# Tuning an antibody Fv against a DRTGG domain-containing protein

The target is a DRTGG domain-containing protein from a Spirochaetaceae bacterium, and the sequence here may be just one domain of it. The site combines helices bearing methionine and leucine side chains with loops that carry several acidic residues.

Target sequence: MTVEEIVKIVNGSIVTSTDISHNHAVSYGFASDLMSDVLTVTADQVLLITGLSNAQTVRTAMMSDIHVVLFGRNKKVTAEMRSLAEQNEIVLLSTAYSVFRAAGELYRAGLKPIF

Starting Fv: VH: DVQLQESGPSLVKPSQTLSLTCSVTGDSISKHFWSWIRKFPGNRLEYMGYVTRSGNQFYNPSLKSRISITRDTSKNQYYLDLNSVTTEDTATYYCANIVRGYWGQGTLVTVSA VL: DIVLTQSPATLSVTPGNSVSLSCRASQSIQDLLHWYQQKSHESPRLLIKAGSIQASGIPSRFSGSGSGTDFTLSINSVETEDFGMYFCQQAFQLPLTFGGGTKLEIK

Binder residues are marked HC (heavy chain) or LC (light chain), and numbering runs sequentially along each chain instead of following an antibody scheme. All structures and outcomes come from comparing computed models, and nothing is measured. Each step makes one mutation in the parent sequence, meaning the best design so far.

## CDR-H2 and the light-chain loops

Step 1 is HC S54D in CDR-H2. The serine rests against target E89 and hydrogen bonds to it through both side chain and backbone. Where this mutation is made, predicted affinity is roughly preserved, and the parent sequence stays as it is. The aspartate keeps the backbone bond and the packing, which may be enough to make its negative charge tolerable beside the glutamate.

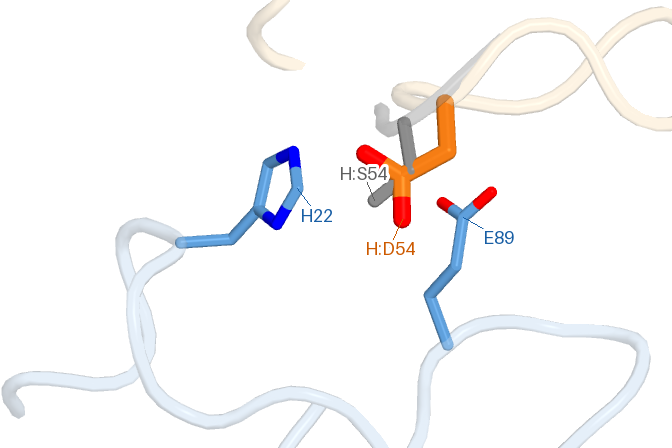
HC S54D with target H22 and E89, showing the old side chain in gray, the new one in orange and target residues in blue. Here and below, any dashes link polar atoms that lie close in one sampled model; the text goes by what most predictions agree on, which may be fewer bonds.

Step 2, LC L32M, changes a CDR-L1 leucine that lies against target M35, S36, L39 and Q56. In this model, the mutation appears to leave the Fv better at binding, and it is carried forward. The methionine meets different partners, target R59 and M63, while packing is lost between HC S54 and target E89 and between LC I53 and target T40. A flexible, unbranched side chain probably settles more easily against this helix.

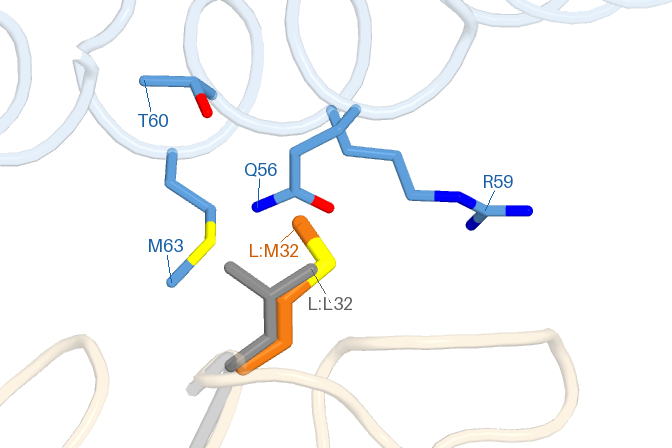
LC L32M with target Q56, R59, T60 and M63, the old binder overlaid on the new pose.

Step 3 is LC Q93Y in CDR-L3, where the glutamine only grazes target R59. Relative to the parent sequence, the predicted interaction is far weaker, so the glutamine stays. The variant cannot be placed reliably on the target, leaving no contacts to interpret. A bulky ring may be hard to accommodate here, but that is a guess.

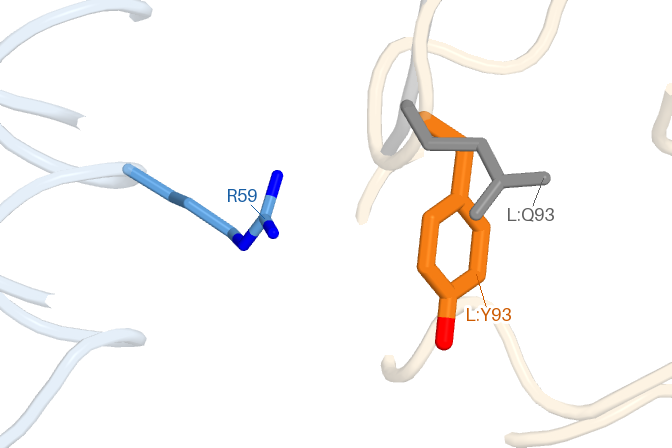
LC Q93Y with target R59, the variant overlaid on the earlier design's pose.

Step 4, LC Q30N, shortens a CDR-L1 residue that lightly brushes target Q56. Taken alone, this variant is expected to bind less tightly than the parent sequence, and it is dropped. The asparagine has no consistent partner, although HC F33, S54 and V99 gain packing against target M62, E89 and M63, respectively. These contacts do not explain the loss.

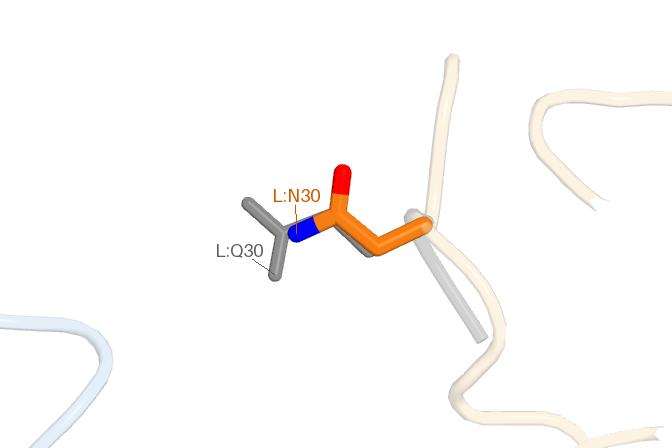
LC Q30N, the old binder overlaid on the new pose, with no target residue near enough to draw.

## The heavy chain and the target's loops

Step 5 is HC R53H in CDR-H2. The arginine lies along target N23, H67 and E89 and hydrogen bonds to H67 and the backbone of N88 and E89. It also holds that glutamate through a salt bridge and a bond from its own backbone. Predicted binding goes down sharply with histidine, and the mutation is discarded. No dependable pose emerges, but histidine is probably too short to span the same surface.

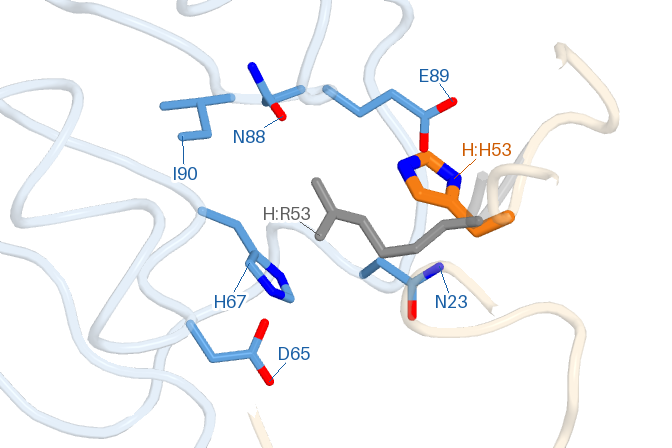
HC R53H with target N23, D65, H67, N88, E89 and I90, the variant overlaid on the earlier design's pose.

Step 6, HC R53S, replaces the same arginine, with the same contacts, by a small polar residue. The computed consequence for complex formation is a large loss, so arginine remains. Again the model cannot settle on a placement. Serine would presumably leave most of the space along target H67 and E89 empty.

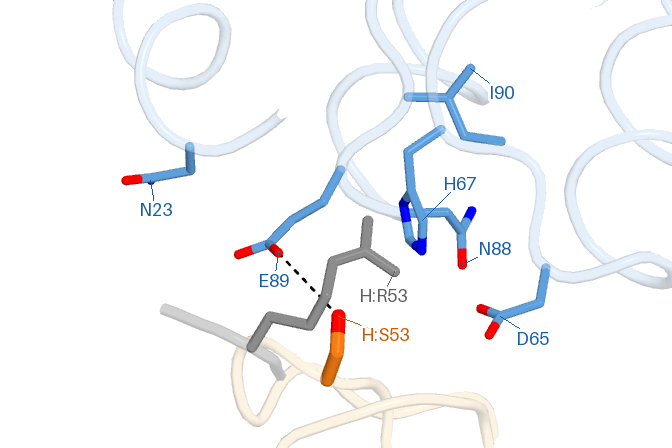
HC R53S with target N23, D65, H67, N88, E89 and I90.

Step 7 is HC H32R in CDR-H1, where the histidine hydrogen bonds to target D65. With this mutation, predicted affinity climbs, and the variant becomes the parent sequence. The arginine forms salt bridges with target D44 and D65. Neighboring HC K31 also pairs with target D44, and LC A50 gains packing against target M63. A long, positively charged side chain seems well matched to these clustered carboxylates, whereas histidine is shorter and mostly neutral.

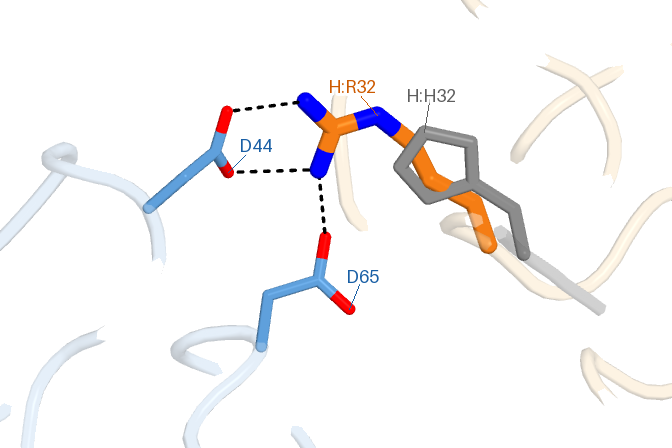
HC H32R with target D44 and D65.

Step 8 tries HC R53S in this new background, where the arginine packs against target H67 and E89 and hydrogen bonds with H67, N88 and E89. In the model, the mutation leaves the Fv far worse at binding, and it is not kept. The Fv adopts a different pose, with the serine only skimming target H67 and N88. The added salt bridges nearby apparently cannot replace this anchor.

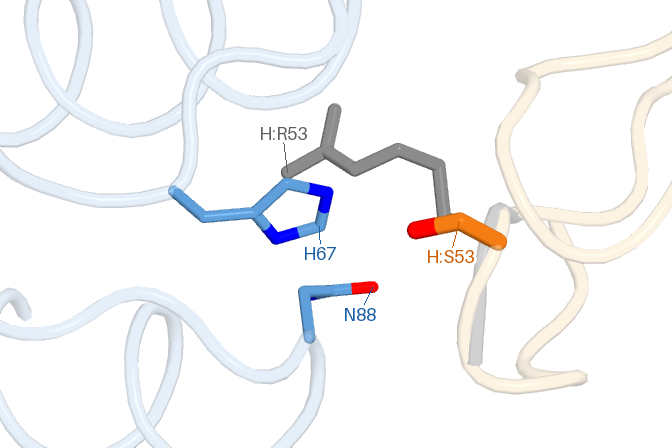
HC R53S with target H67 and N88, the old binder overlaid on the new pose.

Step 9, HC Y50R, changes a CDR-H2 tyrosine that is now in only marginal contact with target Q87. Relative to the parent sequence, the modelled interaction is stronger, and the mutation is carried forward. The arginine makes equally faint contact with the same glutamine, so direct contacts do not account for the gain. Longer-range attraction to the acidic site is one possibility.

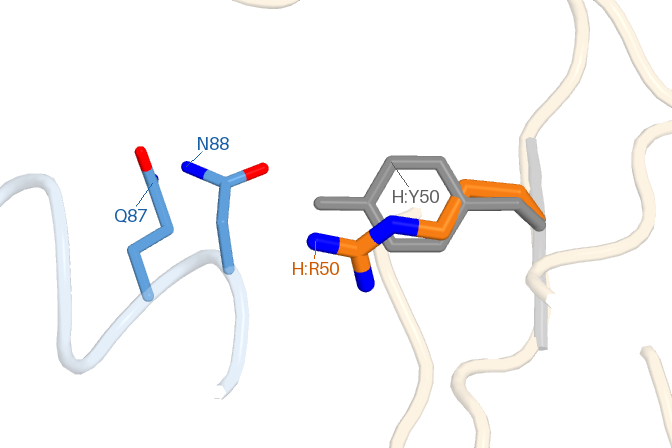
HC Y50R with target Q87 and N88.

Step 10 is HC R32F, replacing the arginine that pairs with target D44 and D65. On its own, this variant is predicted to bind much less tightly than the parent sequence, and it is rejected. The phenylalanine hardly engages either aspartate. HC S30 loses its backbone bond to target N23, and LC A50 leaves target M63, while HC F33 and R53 gain contacts with target H67 and N23, respectively. The likely problem is that a nonpolar ring offers the carboxylates neither charge nor hydrogen bonds.

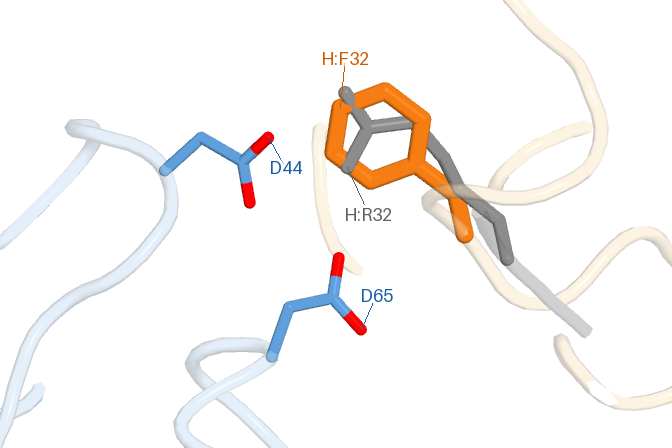
HC R32F with target D44 and D65.

## The edges of CDR-L3 and CDR-H2

Step 11 is LC Q93D, at a glutamine that now has no persistent contact with the target. Predicted binding stays about where it was, and the parent sequence is unchanged. The aspartate finds no partner either, and HC S30 loses its backbone bond to target N23. Alongside the tyrosine result, this suggests that the position accepts a small polar residue more readily than a large ring, though the backgrounds differ.

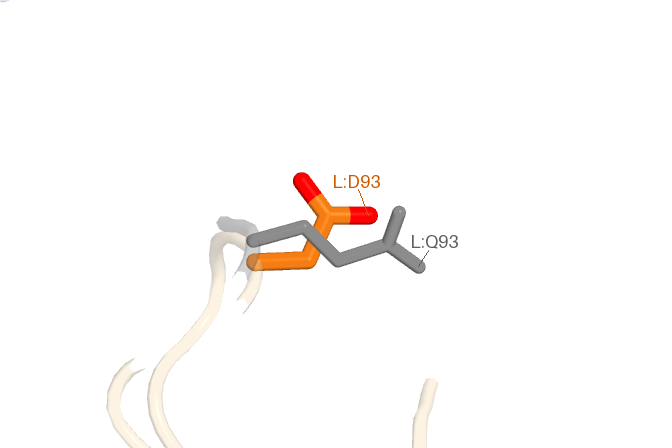
LC Q93D, with no target residue near enough to draw.

Step 12, HC N56T, changes a CDR-H2 asparagine that just reaches target E89. It makes no real difference to modelled complex formation and is not adopted. Threonine stays similarly peripheral, while HC R53 gains a hydrogen bond to the backbone of target H22. Both small polar side chains probably contribute little from this distance.

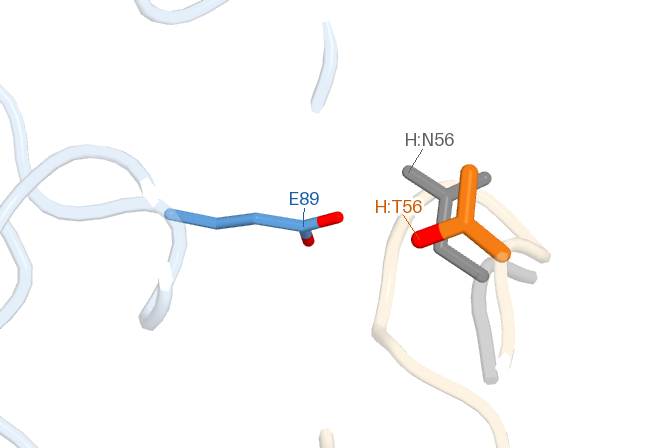
HC N56T with target E89.

## CDR-H2 against target H67 and E89

Step 13 is HC R53Y. Here the arginine lies against target H67 and E89, with a hydrogen bond to the former and backbone-mediated bonds to the latter. Where tyrosine is substituted, computed affinity is essentially preserved, and the parent sequence keeps arginine. The ring packs against target N23, H67 and E89 without those bonds. Elsewhere, HC N56 bonds to target E89 and LC K49 to the backbone of target M63, while HC F33 loses its packing on target E89. Reach and surface coverage may therefore matter more than charge here, which would also fit the histidine and serine results.

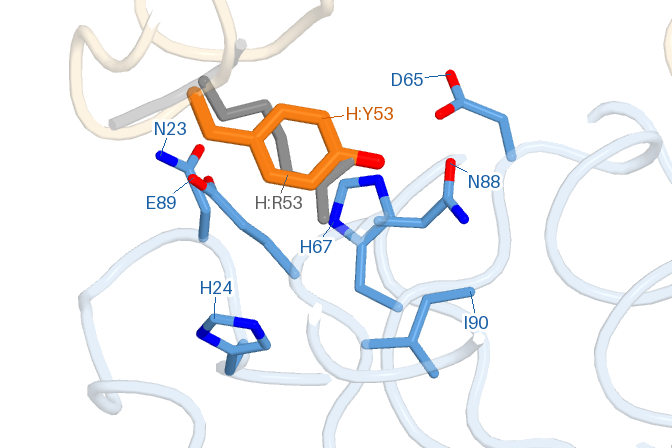
HC R53Y with target N23, H24, D65, H67, N88, E89 and I90.

Step 14 makes HC R53S in the current parent sequence, replacing that same arginine against target H67 and E89. In this model, the Fv appears far worse at binding, and the mutation is set aside. No trustworthy pose is found. Serine has now fared badly in three backgrounds, supporting the idea that this position needs a large side chain.

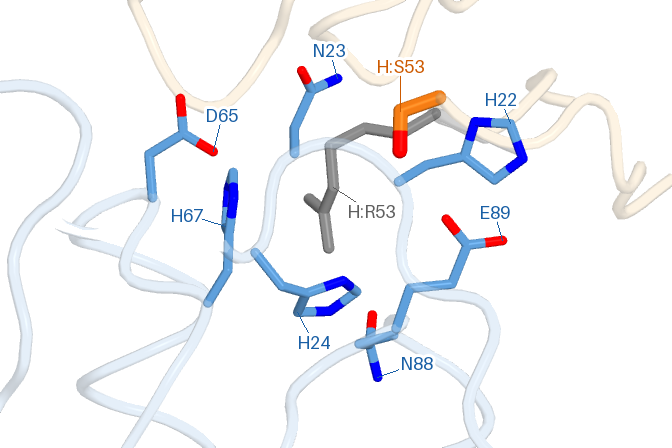
HC R53S with target H22, N23, H24, D65, H67, N88 and E89, the variant overlaid on the earlier design's pose.

## The light chain around target M63

Step 15, LC A91W, enlarges a CDR-L3 alanine that scarcely reaches target M62. Relative to the parent sequence, the predicted interaction is neither clearly stronger nor weaker, so alanine stays. The tryptophan lies against target M62 and M63, but HC K31 loses its salt bridge with target D44. Aromatic rings generally pair well with methionine, and the new packing may simply be offset by that loss.

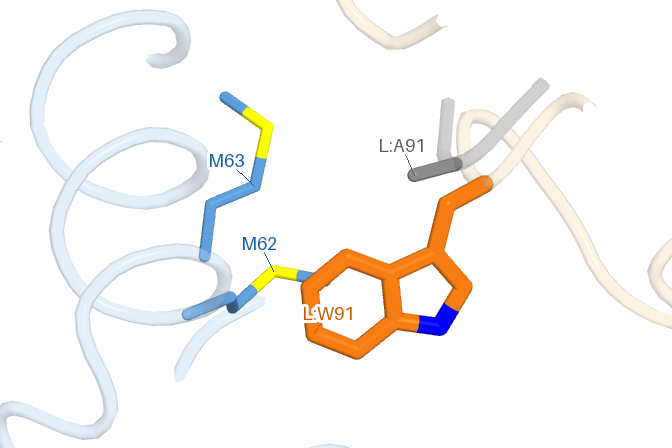
LC A91W with target M62 and M63.

Step 16 is LC K49W, at a framework lysine that hydrogen bonds to the backbone of target L39. Taken alone, the variant is expected to bind less tightly than the parent sequence, and it is dropped. Tryptophan trades that bond for packing against target L39 and M63, and the salt bridge from HC K31 to target D44 again disappears. The added nonpolar contact probably does not repay the lost polar interactions and positive charge.

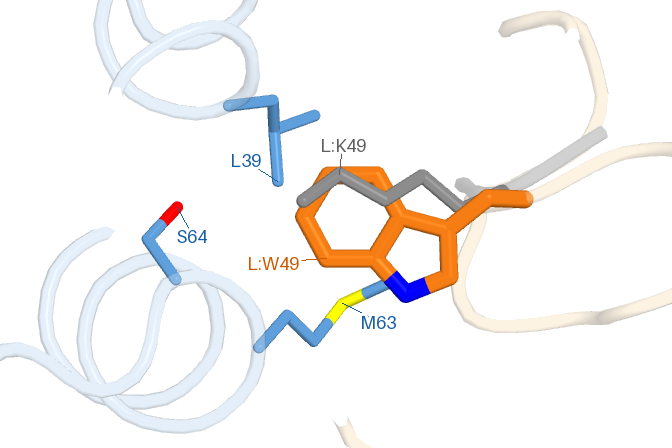
LC K49W with target L39, M63 and S64.

## CDR-H2 beside target Q87 to E89

Step 17, HC T52N, changes a threonine that both hydrogen bonds to and rests against target E89. Computed binding holds roughly steady, and threonine is retained. The asparagine keeps the packing but not the bond, while HC R50 gains hydrogen bonds to target N88 and the backbone of Q87. These changes plausibly cancel out.

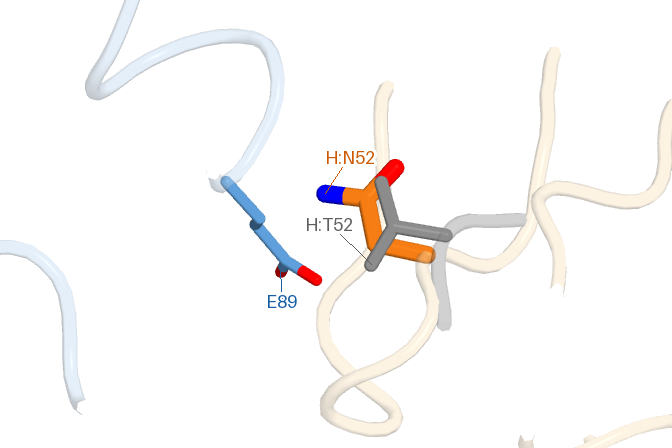
HC T52N with target E89.

Step 18 is HC R50H, replacing the arginine that lightly touches target Q87. The predicted effect on complex formation is a large loss, so arginine stays. The pose shifts, with histidine only brushing target N88. Contacts from HC S30, K31 and F33 to target N23, D44 and N88, respectively, are lost, while HC F33, HC S54 and LC D31 gain contacts with target M63, E89 and S36. Since arginine outperforms both tyrosine and histidine, its charge may help orient the Fv, although its own contacts do not establish this.

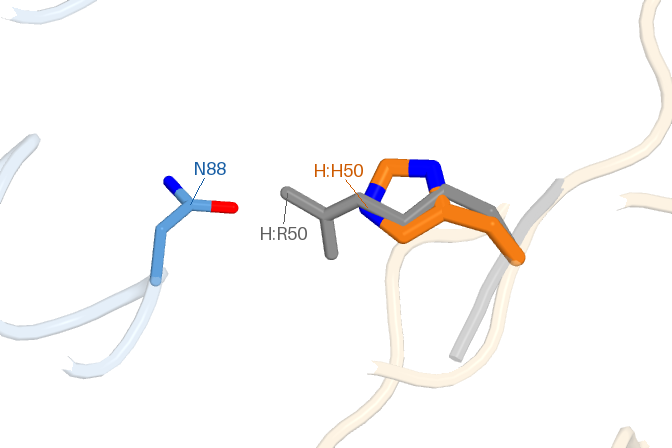
HC R50H with target N88, the old binder overlaid on the new pose.

## The whole interface

The best design carries LC L32M, HC H32R and HC Y50R. It is predicted to bind far better than the starting Fv, and its interface is modelled with confidence.

Final Fv: VH: DVQLQESGPSLVKPSQTLSLTCSVTGDSISKRFWSWIRKFPGNRLEYMGRVTRSGNQFYNPSLKSRISITRDTSKNQYYLDLNSVTTEDTATYYCANIVRGYWGQGTLVTVSA VL: DIVLTQSPATLSVTPGNSVSLSCRASQSIQDMLHWYQQKSHESPRLLIKAGSIQASGIPSRFSGSGSGTDFTLSINSVETEDFGMYFCQQAFQLPLTFGGGTKLEIK

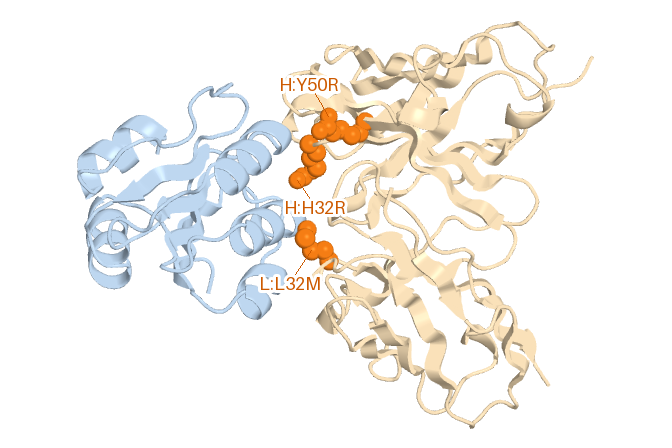
The final complex, with the target in pale blue, the binder in pale orange and the side chains that differ from the start as orange spheres.

The predictions favor positive charge facing target D44 and D65, supplied by HC K31, R32 and R100. They also favor arginine at HC 50, despite its sparse contacts. Against target H67 and E89, they call for a far-reaching side chain at HC 53, either arginine or tyrosine. Small polar residues at HC 52, 54 and 56 surround it and tolerate the modest swaps tried.

On the helical face, the models prefer methionine to leucine at LC 32, against target R59 and M63. HC V99, LC H34 and LC A50 also pack around target M63, though no step tests them, and LC K49 provides a hydrogen bond to the backbone of target L39.

The predictions argue against serine or histidine at HC 53, phenylalanine at HC 32, histidine at HC 50, tyrosine at LC 93 and asparagine at LC 30. Extra aromatic bulk near the target's methionines brings no predicted benefit either, since tryptophan is neutral at LC 91 and unfavorable in place of LC K49.